# Designing a minibinder against a Sphingopyxis DUF2384 protein

A tryptophan lies on a beta sheet, with an arginine close by and a helix alongside. This is our site, on a DUF2384 domain-containing protein from Sphingopyxis. Every structure and binding outcome we will see is computed, not measured.

Here is the target: MGGEVPVIKEAEAVDLRALRERGQLLRGEFLDAFAKLEAAVMDYIVRLELKAAPGTPLTQKLTRLSGAKDHFVHPKKLEERIKAITLLNDKRTDLVHAVLTVIVRYDGSKAIENWFGFQNACHTDKKLRILTVEEMKDMVREAKQLSSQFSHQQLKEAAPAAPASASA

And here is our 88-residue starting binder: MSKIDKGIVKFIVKKGGSRIEFEMLTNNDDGKPSYDEVQAFVEVLIKIIKRDKLDTPEVLEELKEFAKELKEEFGVDKLEEFIEKYLN

The predicted pose of the binder on its target:
Amino acid sequence: MGGEVPVIKEAEAVDLRALRERGQLLRGEFLDAFAKLEAAVMDYIVRLELKAAPGTPLTQKLTRLSGAKDHFVHPKKLEERIKAITLLNDKRTDLVHAVLTVIVRYDGSKAIENWFGFQNACHTDKKLRILTVEEMKDMVREAKQLSSQFSHQQLKEAAPAAPASASA
Amino acid sequence: MSKIDKGIVKFIVKKGGSRIEFEMLTNNDDGKPSYDEVQAFVEVLIKIIKRDKLDTPEVLEELKEFAKELKEEFGVDKLEEFIEKYLN
């Protein structure tokens, strides 16, 4: 059973393309989960009648929710979740406008490590974020879990109305 | 030993009868990796060399040759700087 050299080289190219496709899917899954989290944030903005222009940035929405924390049954949980969203948004920013590069490490013929490089194309200093497959999976899991936790937060029945309308 | 072939950038070194290889596929249709892609490859390579202590004389010799190639072909200095600052 001979004739193995061209098949081996073609298999390496197939592996790299498959990893690139997987990285694109994991990025898409993360961004989708984060978008659901953003929708949950906006839902509370609307329910609490807080001031939000259509283009209001996420950071400003989170600041306004933090200022309205006494409307929530568990305001300390709200603050913890806002902090988590802020940290996760840094990761989102690094990925959303980035060119994806894939790197594989082999030991002999066996692929033993897979890496993603995200080069942000929108900043003058072009920030590079390097992630393993497992780190990407963890980010997806965190975004999904946080989205679920955030969207199920309870509001107080007789919430104060006045301070939510005061901004300047 | 390193090669750019059919849009794949490779760094290959033999260590104790084993063959260690790092591969990256360029996104570019012409098969020539961009500066940014080479930077990402180098950063992964550096991270793994540090983590796994792959700084044997065999690997160091290959890294020096690769660093020269990357600087001349792509203007990427990071690998040369790593070798000078942390491995020599």

The binder's second strand pairs with the edge of the target's sheet, its first strand faces the target's helix, and its own first helix lies across the sheet near target W115. Mutations are always in the binder, and each mutant is compared with the working design, the best so far.

## A40->V

Binder A40, in the first helix, rests against target T101 and L128. With valine in place, the binder is predicted to bind better, and this becomes the working design. Valine keeps both partners, probably filling the space more snugly, and binder L25 gains backbone pairing with target V102.

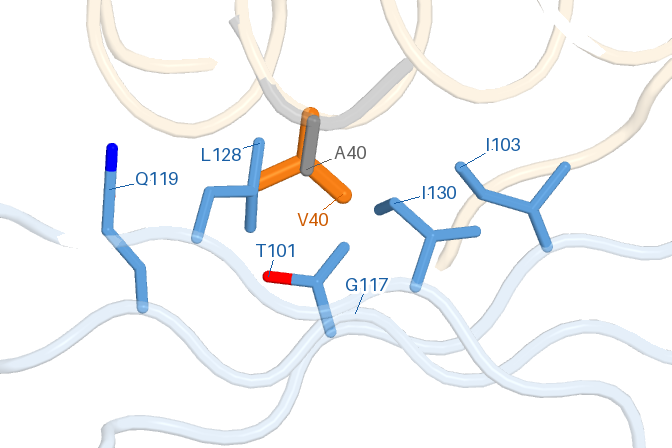
A40->V near target T101 and L128, with the old side chain gray, the new one orange and the target's residues blue. In every panel, a dashed line is a polar contact in that particular model; some don't hold up in repeat predictions, and the text doesn't count them.

## I8->E/K10->S/M24->W

On the binder's strands, I8 touches target L16, K10 touches target P6, and M24 lies on target T101 and I103. The predicted effect is detrimental. Tryptophan keeps methionine's partners, but glutamate and serine lose their predecessors', and the pairing with target V102 goes. Lost nonpolar contact may matter, though we cannot separate the mutations.

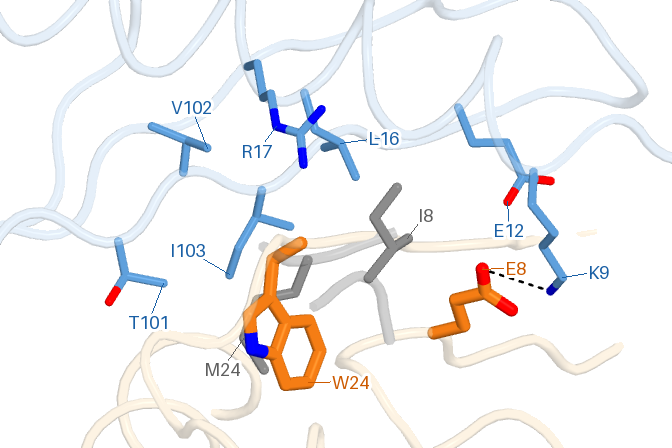
M24->W and I8->E, with target L16, T101 and I103.

## D52->E

Binder D52, in the first helix, forms a salt bridge with target R105, close to target E113. Glutamate is predicted to make a poorer binder. The bridge survives, while hydrogen bonds to target V102 and Y106 disappear elsewhere. The local contacts don't explain this result.

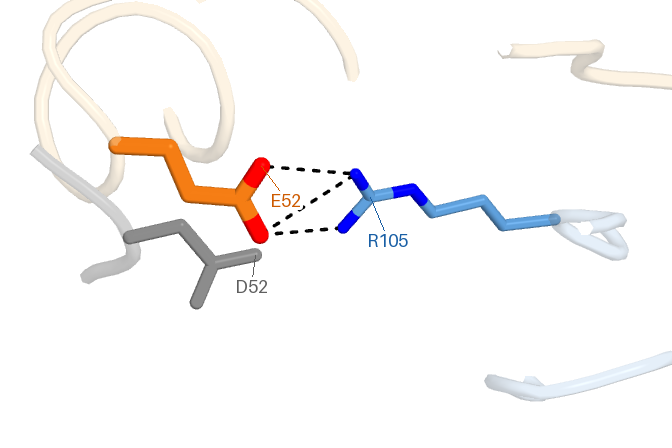
D52->E beside target R105.

## R51->E

Next door, binder R51 bridges to target E113, near the like charge of target R105. If we reverse its charge, the working design is expected to remain the better binder. Glutamate finds no stable partner, so losing the bridge is the likely cost.

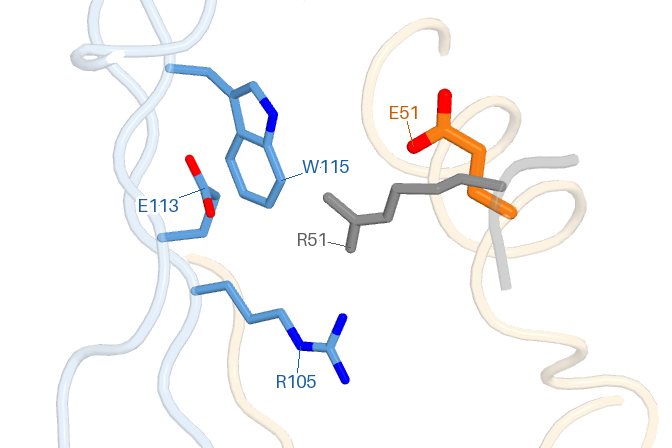
R51->E, with target R105, E113 and W115.

## M24->T/N27->D

Binder M24 covers target T101 and I103, and N27, in the following loop, hydrogen-bonds to target R20. With both mutations, modelled binding is worse. Aspartate makes a salt bridge to R20, and threonine bonds to the backbone of target V102, but it leaves T101, and binder L25 loses its pairing. New polar bonds may not repay those losses.

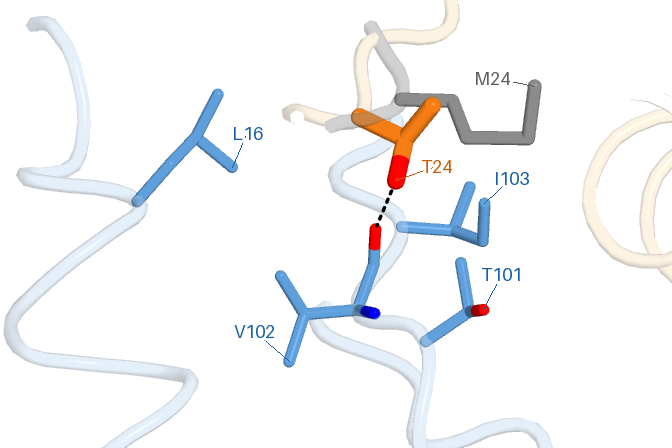
M24->T, with target T101, V102 and I103.

## K10->H/E23->F/Q39->F

Binder K10 touches target P6, E23 pairs with target V104 and bonds to target Y106, and Q39 grazes target L128. The computed effect is unfavorable. Histidine stays on P6, F39 has no lasting partner, and F23 spreads across target I8, E12, L16 and Y106. So added contact is no guarantee, though the culprit is unclear.

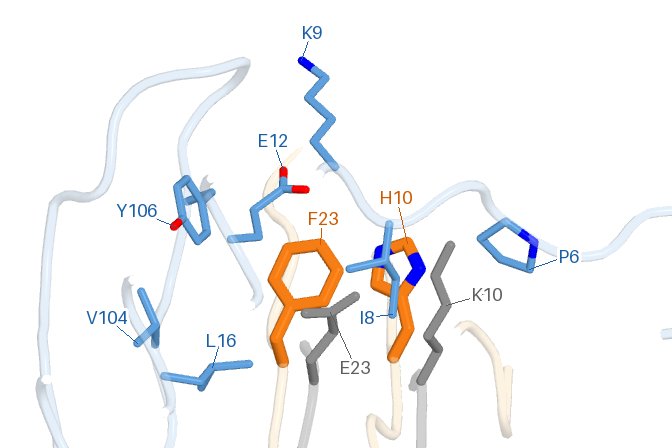
E23->F and K10->H, with target P6, I8, E12, L16 and Y106.

## E43->S

Binder E43, in the first helix, leans on target L128 and I130. Serine is predicted to weaken binding. It hardly reaches either residue, suggesting that glutamate's carbon stem provides useful packing.

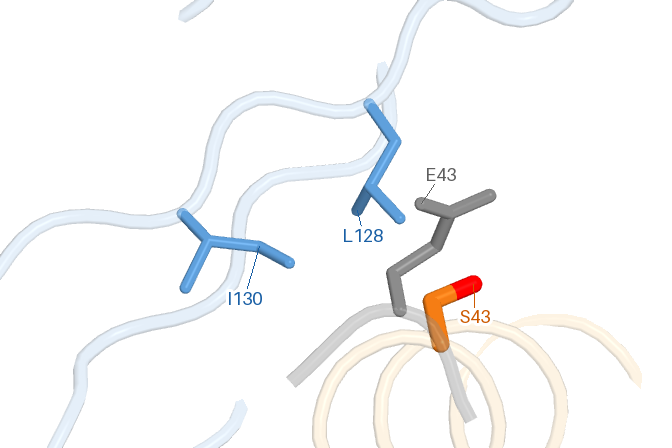
E43->S beside target L128 and I130.

## K47->V

One turn along, binder K47 lies against target W115 and I130. With valine there, we expect the working design to stay ahead. Valine loses W115 and only brushes I130. Although hydrophobic, it probably lacks lysine's reach.

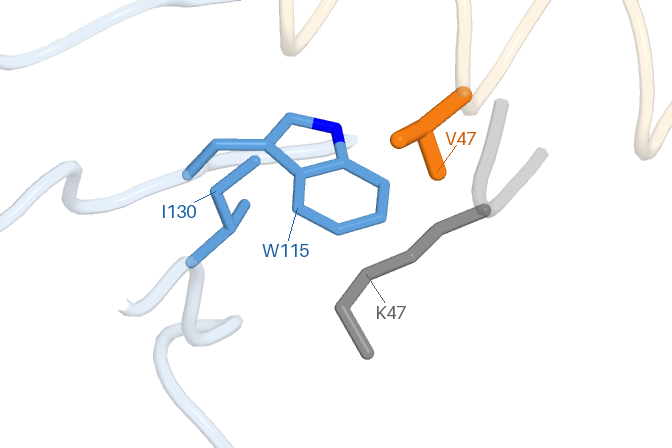
K47->V beside target W115 and I130.

## K47->N/D52->Q

Again we change binder K47, on target W115 and I130, now together with D52, which bridges to target R105. The mutant is predicted to bind less well. The binder shifts, asparagine keeps only I130, and glutamine touches W115 and hydrogen-bonds to R105. Lost reach or lost charge pairing could be responsible.

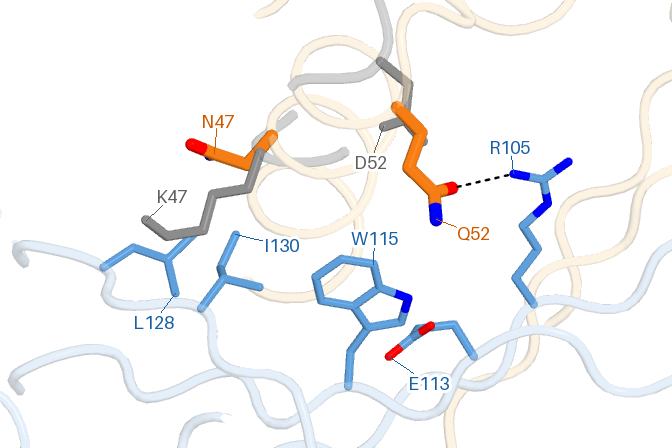
D52->Q and K47->N near target R105, W115 and I130, with the old binder laid onto the new pose.

## E23->A/L25->A

Back on the second strand, binder E23 contacts target V104 and Y106, while L25 pairs with target V102 and touches target L16, R17 and R20. The predicted effect is favorable, and we carry both alanines forward. A23 keeps the backbone bond to V104, A25 keeps only L16, and the binder's N-terminal region gains contacts with the target's. Perhaps trimming lets the binder settle, or removes an acid from this area; neither mutation is tested alone.

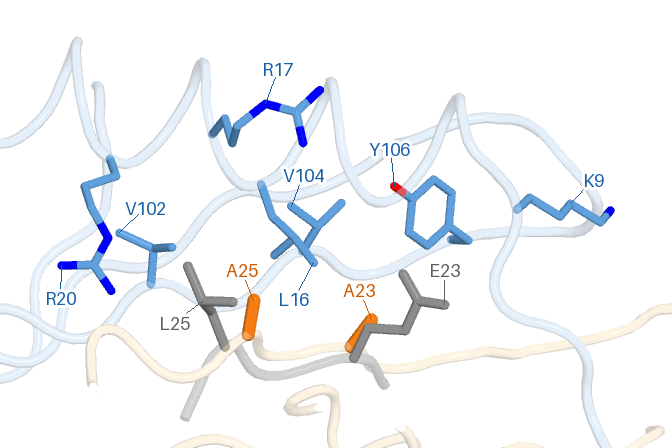
E23->A and L25->A, with target L16, R20, V102, V104 and Y106.

## F41->W

Binder F41, in the first helix, sits on target I103. Tryptophan is predicted to make a far poorer binder. It still touches I103, but the binder moves and loses its newly gained N-terminal contacts. The larger ring probably doesn't fit.

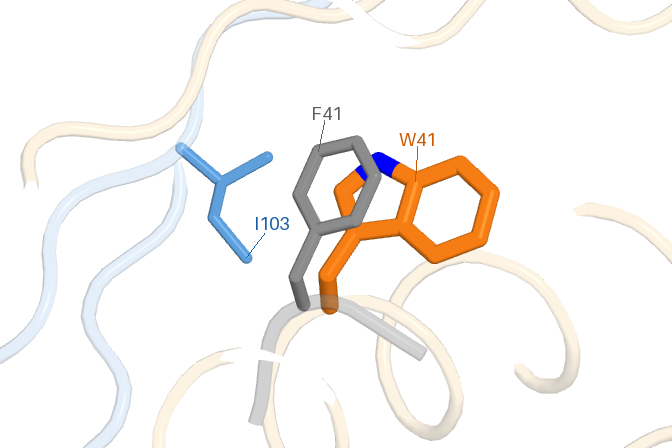
F41->W beside target I103.

## K3->R

Binder K3, in the N-terminal loop, touches target P6. With arginine, the mutant is expected to roughly match the working design, which we keep. Arginine makes no persistent contact, so this touch seems dispensable.

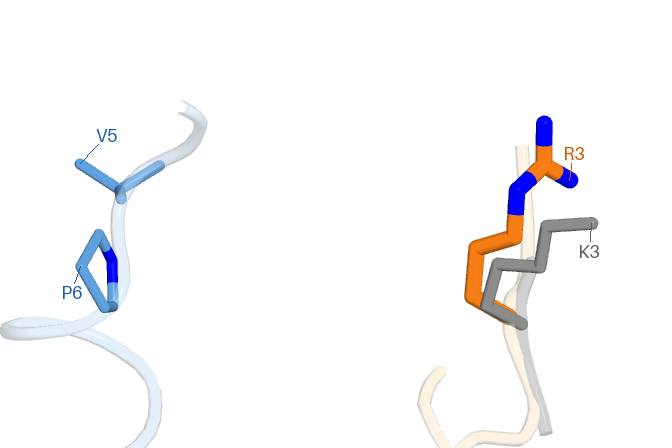
K3->R near target V5 and P6.

## E37->A/E43->Q/I48->T

Along the binder's first helix, E37 grazes target T101, E43 touches target L128, and I48 rests on target W115. With these mutations, predicted binding is worse. Alanine and glutamine keep the old contacts, but threonine trades W115 for target R105, and binder K47 also leaves W115. Reduced packing on the tryptophan is a plausible cause.

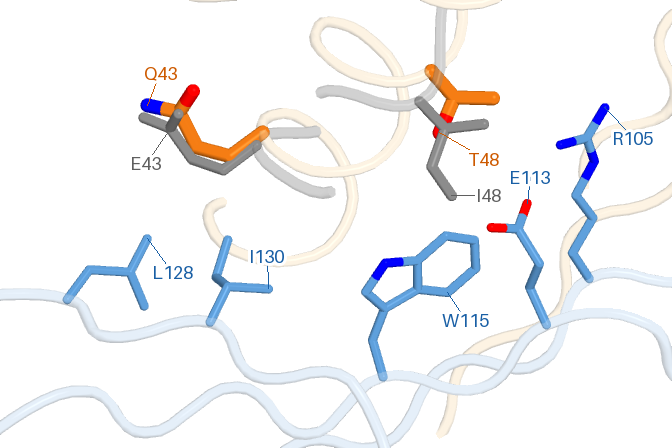
I48->T and E43->Q, with target R105, W115 and L128.

## K3->G/K14->E

Binder K3 touches target P6, and K14, on the first strand, just reaches target E4. The computed effect is about neutral, so the working design stands. Glycine skims P6 and glutamate has no regular partner. Both positions look peripheral.

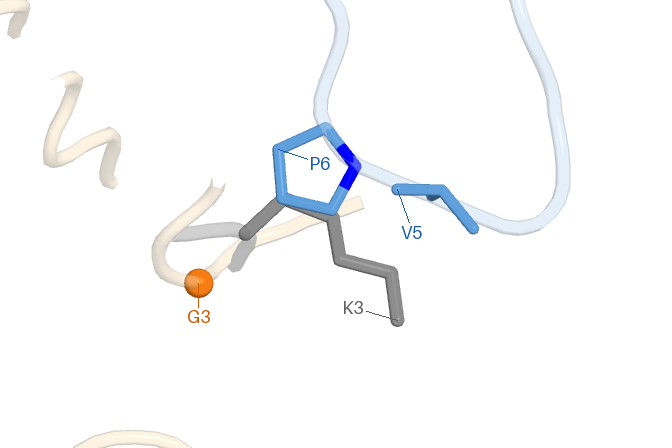
K3->G near target V5 and P6.

## A23->L

Binder A23 holds target V104 through its backbone. Leucine is predicted to leave binding essentially unchanged, and we keep alanine. Leucine adds packing on target I8, E12, L16 and Y106, but binder A25 loses L16 and some N-terminal contacts go. Gains and losses may cancel.

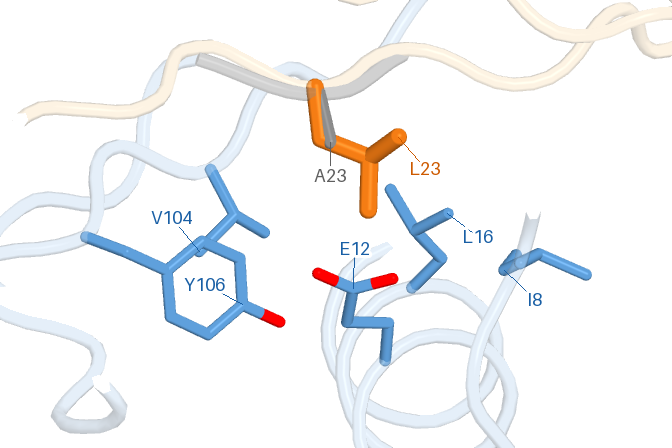
A23->L, with target I8, E12, L16, V104 and Y106.

## R19->K/E21->Q

On the second strand, binder R19 pairs with target G108, near target K9. Binder E21 pairs with and lies against target Y106, near the like charge of target E12. Here the working design is expected to remain stronger. Glutamine keeps Y106 and removes the repulsion, but lysine loses the G108 bond, which may outweigh that relief.

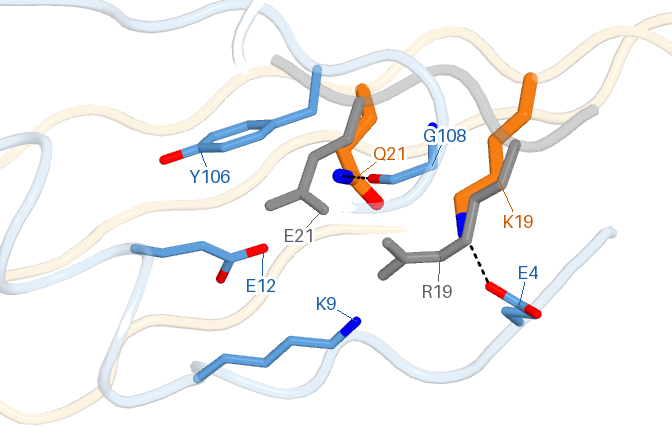
E21->Q and R19->K, with target K9, E12, Y106 and G108.

## D5->E/E21->S/D52->E

Binder D5, in the N-terminal loop, grazes target I8; E21 lies on target Y106 near target E12; and D52 bridges to target R105. With all three changed, the binder is predicted to bind better, and we adopt it. Binder E5 now packs against target I8, serine keeps the Y106 backbone bond without the repulsion, and binder K10 engages E12. Binder E52 retains the bridge. Since D52->E fared worse alone in an earlier design, the other mutations may supply the gain, but none is isolated here.

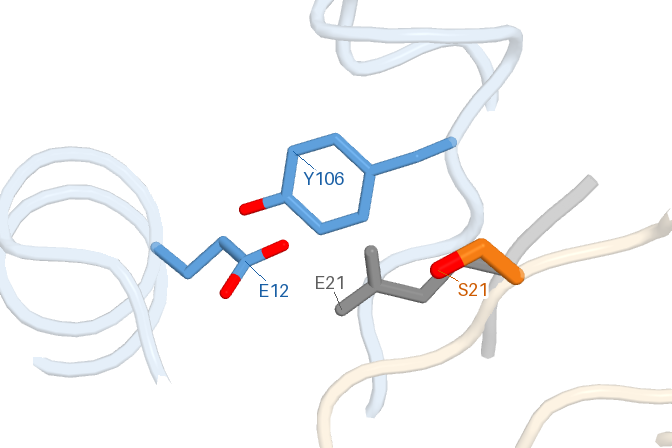
E21->S beside target E12 and Y106.

## What this target wants

That mutant is our best overall. It carries D5->E/E21->S/E23->A/L25->A/A40->V/D52->E, has a confidently modelled interface, and is predicted to bind far better than the starting design.

Its sequence is: MSKIEKGIVKFIVKKGGSRISFAMATNNDDGKPSYDEVQVFVEVLIKIIKREKLDTPEVLEELKEFAKELKEEFGVDKLEEFIEKYLN

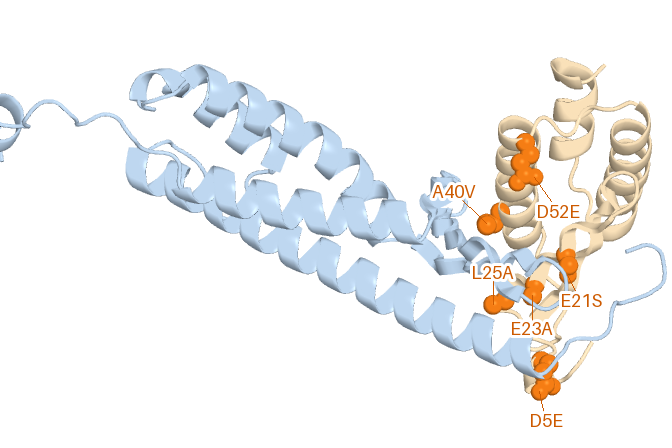
The final complex, with the target pale blue, the binder pale orange and side chains that differ from the start as orange spheres.

The predictions favor a strand whose backbone pairs with target Y106, V104 and V102 through binder positions 21, 23 and 25. Small, uncharged side chains suffice there, and leucine is tolerated at 23. Nearby, binder I8 and M24 keep nonpolar contact with target L16 and I103, respectively.

On the binder's helix, they favor valine at 40 over target T101 and L128, with F41 and V44 on target I103. The long stems of binder E43 and K47, together with I48, cover target L128, I130 and W115. Charges complete the fit: arginine at binder 51 for target E113, and an acid at binder 52 for target R105. Binder position 3 appears forgiving.

The predictions argue against shortening binder 43 or 47, reversing the charge at 51, and, most strongly, putting tryptophan at 41.